# Editing a minibinder against a beta-propeller protein

An arginine flanked by a run of threonines marks this site on the target, the prolow-density lipoprotein receptor-related protein 1-like beta-propeller domain-containing protein from Peptostreptococcaceae.

Target sequence: MKKFKLILLFTLMFTILSSTCSNATDKYSKIYPDCKTKKGKYTISYTKKKGLNLYIKGNSKPVVSIPYSPEILDYVLNDEKIYYSYNKKIMQFDISTKKKISIKEFKNNPNICAVRDEYIYVTVYPFDENHEGAYETDFYKINMKNKETKLLAKNASSIVLAENNIFYRPTTTDVSGQPLYSIDYNGKNLKKISDDVIHYQVINKKLYFVTESIQDFIQTVYVSNVDGTDKKQLAGNIDGYVYNITPTDIYYSVIGNDTKNYKLNLSTKKIEIVKQINTNVYELNY

Starting binder, 88 residues: SLSEFVKVLLEIVKNPDPEKVDELEELLDEARNEMALYLKVGARAVYKRFGDDPDAIELVEKFVLIAEIGGPIEKVIKAVRDFLEKKR

A model of the two together, with the target as the first chain:
Amino acid sequence: MKKFKLILLFTLMFTILSSTCSNATDKYSKIYPDCKTKKGKYTISYTKKKGLNLYIKGNSKPVVSIPYSPEILDYVLNDEKIYYSYNKKIMQFDISTKKKISIKEFKNNPNICAVRDEYIYVTVYPFDENHEGAYETDFYKINMKNKETKLLAKNASSIVLAENNIFYRPTTTDVSGQPLYSIDYNGKNLKKISDDVIHYQVINKKLYFVTESIQDFIQTVYVSNVDGTDKKQLAGNIDGYVYNITPTDIYYSVIGNDTKNYKLNLSTKKIEIVKQINTNVYELNY
Amino acid sequence: SLSEFVKVLLEIVKNPDPEKVDELEELLDEARNEMALYLKVGARAVYKRFGDDPDAIELVEKFVLIAEIGGPIEKVIKAVRDFLEKKR
């Protein structure tokens, strides 16, 4: 329910003024281009033309303005700070003091996966530009107070944080599904959840994941406990691409001469055409 | 929209046209929050239709990788332009 409510909150924040929100769910929120988002007392916009702009309610001038740069991958708002990757560094911008500091530098630009509690979770390509081998990224957590950096997993991407464990897949250049793994927050207790996984997310303490056979591109949607037990099929034989899952519906596209978008109700099994695809609320899972 | 992006991408791969790349870039910029989804769906579509073409497969691999590890739109567009150069 809390993650479902967070998903609804992102949708509503495009259309209504939000109240102050202070809880752990806001600690993960990324700021994406062309998205207007309210986080507590802030209105946030990030566009290619104007960069990142942060407003306090009632003010027409931004209190923070950071120019757009193709070298800045993501922005994450957490506890009155904005975190971003720039020039091989994890940067922190303090909204109240306007101070900008470097937390950690890597050999290559890190991708910020999440900020949670006192940690920043990132993936980083570990090799220099001359490397000709397999394309892998390594997964780290960084303690923001002492800047201690811990490797959680090698060859990991598509990171999803759950309450007590972390899901990931191997880094890949293949369209086919990959094995889905789980580790704890110390990089221990590695478990394989399933083969052939292309998407996954955690909603209301349950793991939802999609498998796909590369031979026929048929997709199947499952739900399980976050430890992989009690696995059940929610929908199968989907000749399409599942792009979003909610507790009540599965959303998928059928690619043909014209792409058509569908919603499958999990209770009634009824399928209806939807007019517009919008996945902004669910970017954290895809 | 995702459907417009996939349509333009498939047109570029089928009939290379540098002017269509600007249209593709605009579609990605409008959907920057959904870029990973766009890239994975686009790569799947290209693979399904053009899986016999090693240049198209290289484009697919670049799209999947950028979706997996992140990257700027400019890197996606470079991958598309590199594909076009191979088709000259």

All structures and outcomes here are model predictions, plausible but untested by experiment. Each design edits the incumbent, the best binder so far, and is compared with it.

## Glu68 to Asp

Q: Glu68, in the binder's fourth helix, forms a salt bridge with target Arg169, hydrogen-bonds to Ser157 and Ser158, and rests against Thr172. What does shortening it to Asp do?

A: Computed binding goes up, and this design becomes the incumbent. Asp keeps the bridge and serine bonds while adding a hydrogen bond to target Thr172's backbone. The shorter acid probably fits this polar spot better.

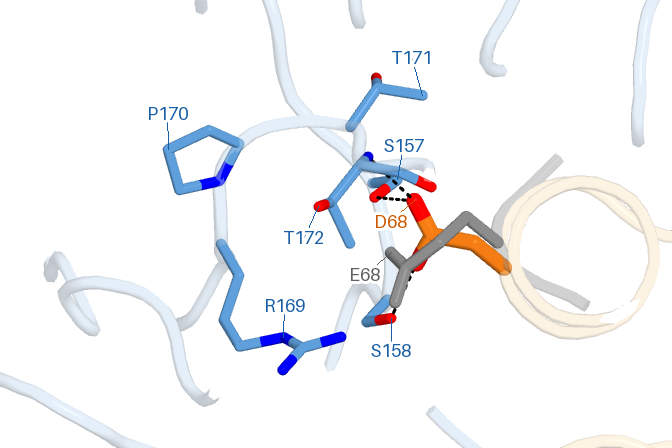
Glu68 to Asp beside target Ser157, Ser158, Arg169 and Thr172, with the old side chain gray, the new one orange and target residues blue. Only one of the repeated predictions is pictured each time, with dashes for its possible hydrogen bonds; a bond that most other predictions lack is treated as absent in the text.

## Arg44 to Gln and Gly70 to Ala

Q: Third-helix Arg44 pairs with target Glu212 and lies against Tyr241, while loop residue Gly70 has no lasting target contact. What if they become Gln and Ala?

A: The design is expected to be a much weaker binder. The model cannot place it reliably. Losing the salt bridge is a plausible cause, though neither edit is isolated.

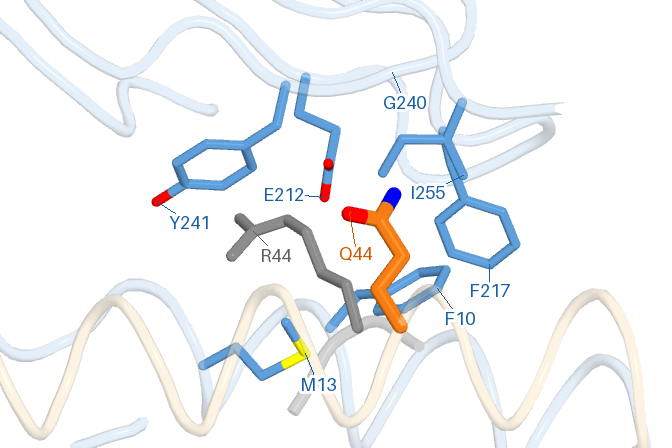
Arg44 to Gln near target Glu212, Phe217 and Tyr241.

## Leu37 to Arg

Q: Leu37, in the third helix, nestles against target Tyr241 and Tyr243. How does Arg fare?

A: Computed binding falls sharply, and no dependable arrangement emerges. This aromatic patch probably suits a compact hydrocarbon better than a long, charged side chain.

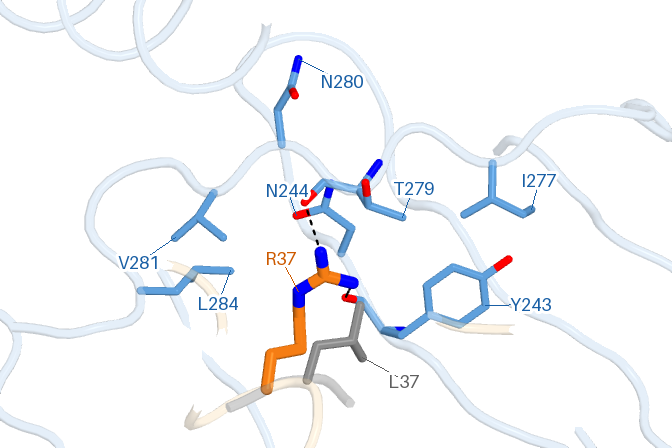
Leu37 to Arg near target Tyr243, Ile277 and Thr279.

## Asn33 to Pro and Val41 to Leu

Q: Loop residue Asn33 grazes target Asp34, and third-helix Val41 contacts target Tyr241 and Ile255. What follows with Pro and Leu?

A: The pair is predicted to stabilize the complex, and both carry forward. Binder Pro33 meets target Tyr32, Leu41 additionally reaches target Ser253, and binder Ala45 settles against target Ile255. A stiffer loop or fuller packing could be responsible.

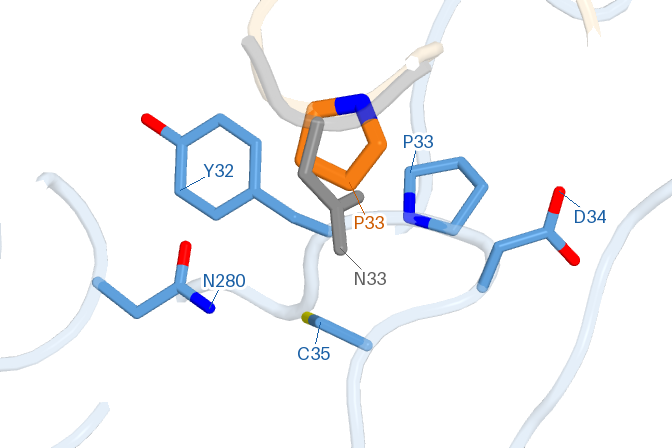
Asn33 to Pro near target Tyr32, Pro33 and Asp34.

## Arg32 to Tyr and Leu65 to Met

Q: Binder loop residue Arg32 touches target Pro33 and Tyr46 and hydrogen-bonds to Tyr68. Fourth-helix Leu65 contacts target Tyr135 and Thr173. What do Tyr and Met do?

A: Computed binding drops steeply. The binder shifts, its new Tyr keeping only target Pro33 and its Met only target Tyr135, and Asp68 loses its salt bridge. Either edit might cause the displacement.

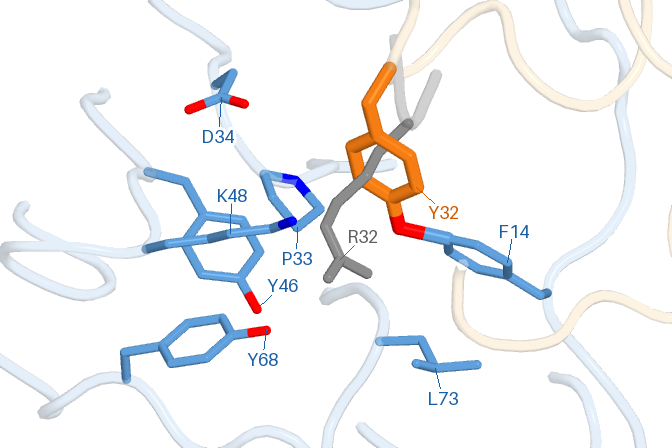
Arg32 to Tyr near target Pro33, Tyr46 and Tyr68.

## Ala45 to Met

Q: Ala45, in the third helix, sits against target Ile255. What happens with the longer Met?

A: A weaker binder is expected. Met still touches Ile255, but despite gains elsewhere, binder Ser3 loses its hydrogen bond to target Thr259's backbone. The added bulk may nudge neighboring contacts aside.

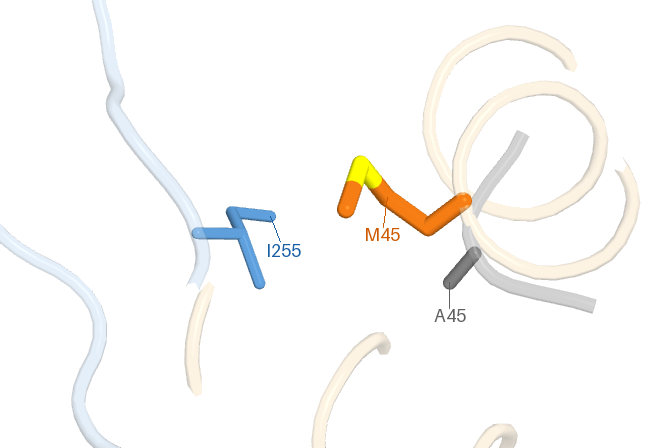
Ala45 to Met beside target Ile255.

## Ala43 to Tyr

Q: Third-helix Ala43 only brushes target Val175. How does Tyr compare?

A: It is predicted to destabilize the complex greatly. The ring reaches Val175, but binder Arg32 loses its bond to target Tyr68, and Ala45 leaves target Ile255. Tyr may act as a wedge.

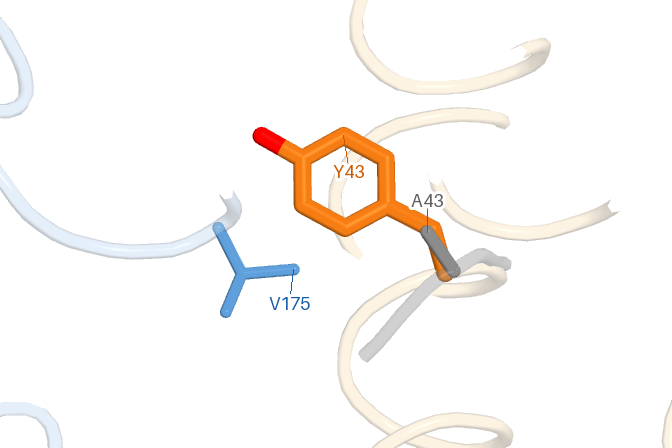
Ala43 to Tyr beside target Val175.

## Asp68 to Trp

Q: Binder Asp68 engages target Arg169 and the backbone of Thr172. What does Trp do here?

A: Computed binding goes far down. The model finds no convincing placement, presumably because the bulky, neutral ring crowds the site and cannot form the salt bridge.

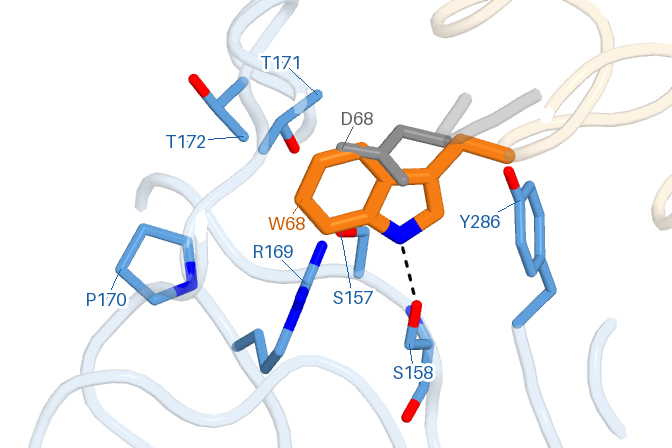
Asp68 to Trp near target Ser157, Arg169 and Thr172.

## Glu61 to Leu

Q: Glu61, in the fourth helix, leans on target Thr173. What if it becomes Leu?

A: The result is expected to be a far weaker binder. Leu merely skims target Asp174, and binder Val64 loses target Thr173 and Asp174. This edge may need a polar residue, though the contacts leave the size of the drop unexplained.

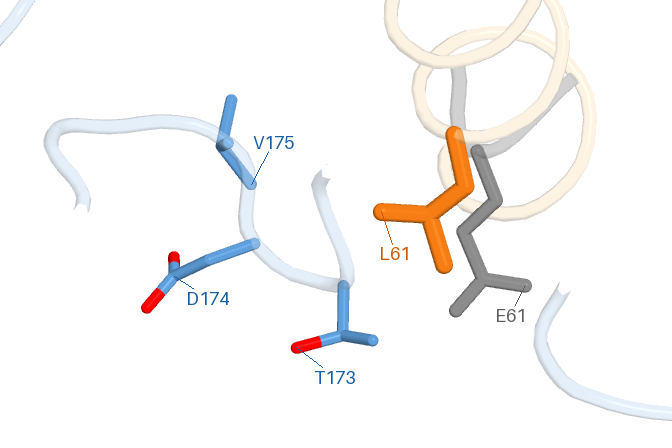
Glu61 to Leu near target Thr173, Asp174 and Val175.

## Glu30 to Asn and Ile69 to Ser

Q: Second-helix Glu30 lightly touches target Asp34, and fourth-helix Ile69 rests on target Thr137. How do Asn and Ser fare?

A: Together they are predicted to destabilize the complex. Asn30 holds no lasting contact, Ser69 just grazes target Asn111, and binder Asp68 loses its bond to target Thr172. Lost isoleucine packing may matter, but the edits cannot be separated.

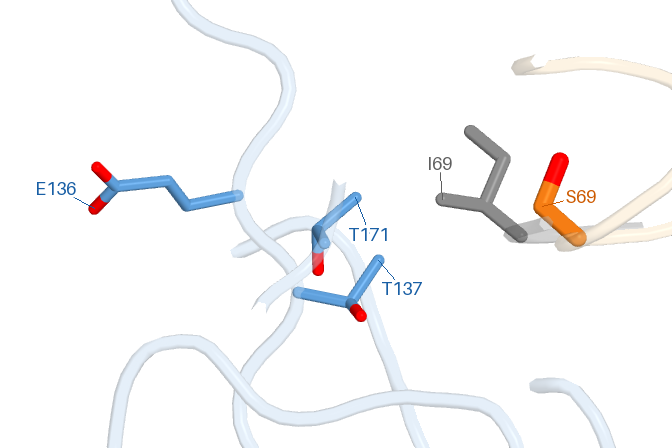
Ile69 to Ser near target Glu136, Thr137 and Thr171.

## Gly70 to Asn

Q: Gly70, in the loop after the fourth helix, has no consistent partner on the target. What does Asn change?

A: This design is expected to be a stronger binder and becomes the incumbent. Asn70 hydrogen-bonds to target Asp74 and Asn111. Its amide can both donate and accept, which likely suits these polar neighbors.

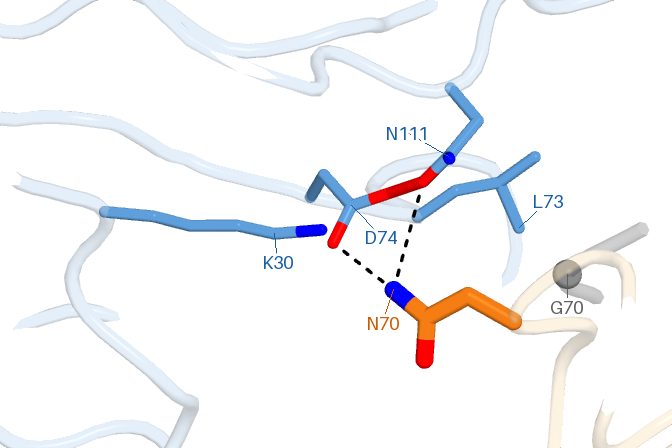
Gly70 to Asn near target Lys30, Leu73, Asp74 and Asn111.

## Arg32 to Pro and Asn70 to Gly

Q: Binder Arg32 lies against target Tyr46 and bonds to Tyr68, while binder Asn70 bonds to target Asp74 and Asn111. What follows with Pro and Gly?

A: Computed binding plunges. The new Pro touches target Pro33 and Asp34 instead, and Gly scarcely reaches target Asn111. Both positions lose their hydrogen bonds, so both probably contribute.

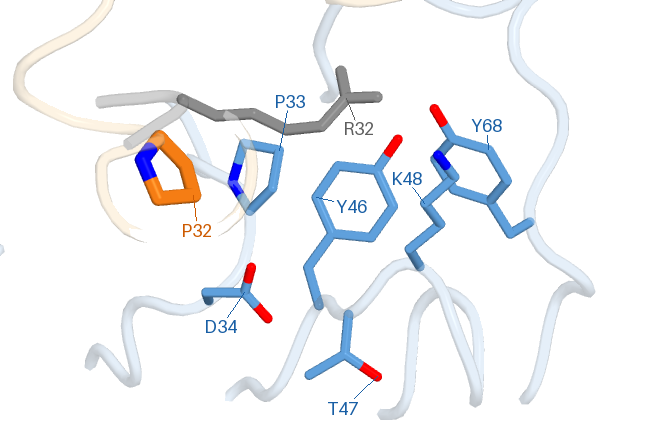
Arg32 to Pro near target Pro33, Asp34, Tyr46 and Tyr68.

## Glu25 to Lys

Q: Second-helix Glu25 forms a salt bridge with target Lys48. What does reversing its charge do?

A: The edit is predicted to destabilize the complex. Two lysines now sit close together and probably repel. Binder Asp29 takes over the bridge but gives up its bond to that target lysine's backbone.

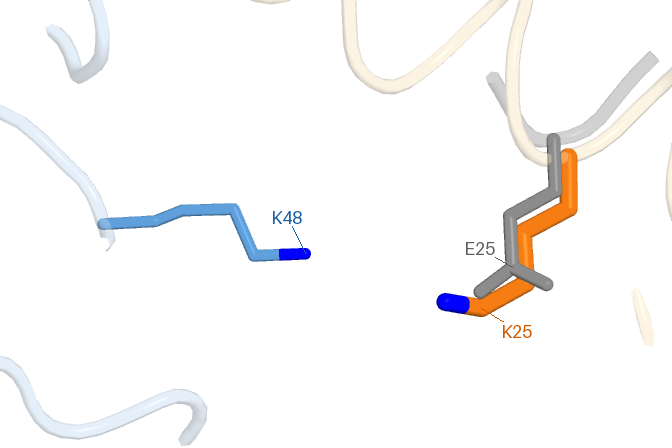
Glu25 to Lys beside target Lys48.

## Pro33 to Leu

Q: Binder loop residue Pro33 makes no persistent target contact in the incumbent. How does Leu compare?

A: A much weaker binder is expected. Leu touches target Asp34, and binder Asp29 stops resting against target Lys48. These small changes hardly explain the drop, so proline may serve by shaping the loop.

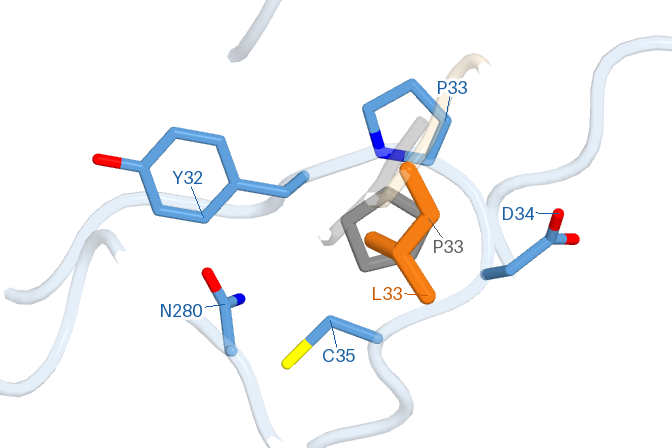
Pro33 to Leu near target Tyr32, Pro33 and Asp34.

## Lys7 to Arg and Asp68 to Ile

Q: First-helix Lys7 pairs with target Asp258, and binder Asp68 engages target Ser157, Ser158, Arg169 and Thr172. What do Arg and Ile do?

A: Computed binding goes down sharply. Both new residues make only glancing contacts, and both salt bridges disappear. The earlier Trp result points toward position 68, although Arg7 may share responsibility.

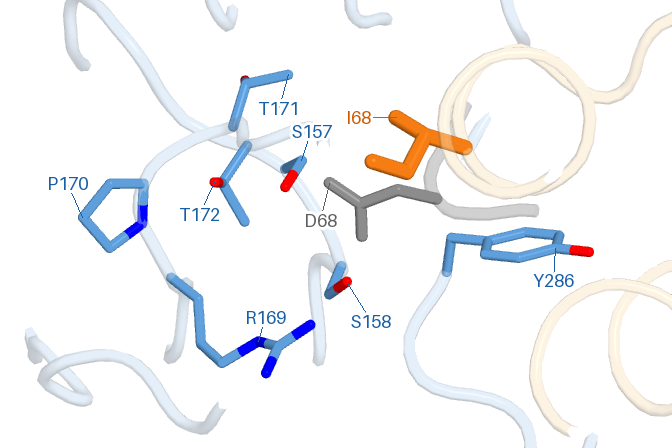
Asp68 to Ile near target Ser157, Ser158, Arg169 and Thr172.

## What this target wants

The best design carries Asn33 to Pro, Val41 to Leu, Glu68 to Asp and Gly70 to Asn. It is expected to be a far stronger binder than the start, with a confidently modelled interface.

Final sequence: SLSEFVKVLLEIVKNPDPEKVDELEELLDEARPEMALYLKLGARAVYKRFGDDPDAIELVEKFVLIADINGPIEKVIKAVRDFLEKKR

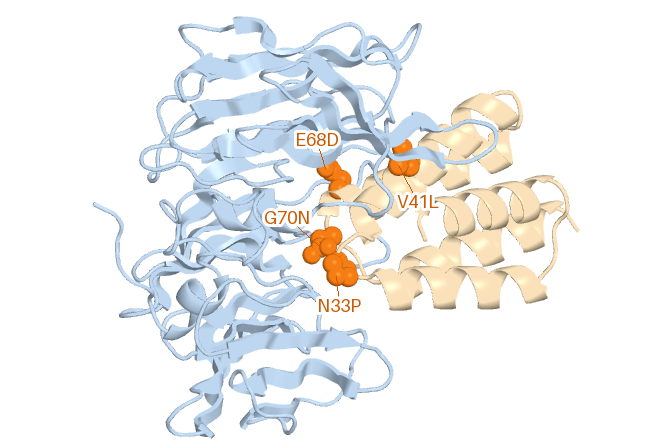
The final complex, with the target pale blue, the binder pale orange and side chains that differ from the start as orange spheres.

The predictions favor a short acid at binder position 68, facing target Arg169 and its serines, and Asn at 70 for target Asp74 and Asn111. Along the third helix, they favor leucines at 37 and 41 against target Tyr241 and its neighbors, with Arg44 reaching target Glu212. Binder Val64, Leu65 and Ile69 supply hydrophobic contact around target Thr173 and Tyr135.

At the edges, they favor keeping binder Glu25 for target Lys48, Arg32 for target Tyr68, Glu61 beside target Thr173, and proline at binder position 33. Support for Leu41, Arg32, Arg44, Leu65 and Ile69 comes only from paired edits, and Val64 is untested.

The predictions disfavor bulk at binder positions 43 and 45, positive charge at 25 or 37, and hydrophobic replacements for the acids at 61 and 68.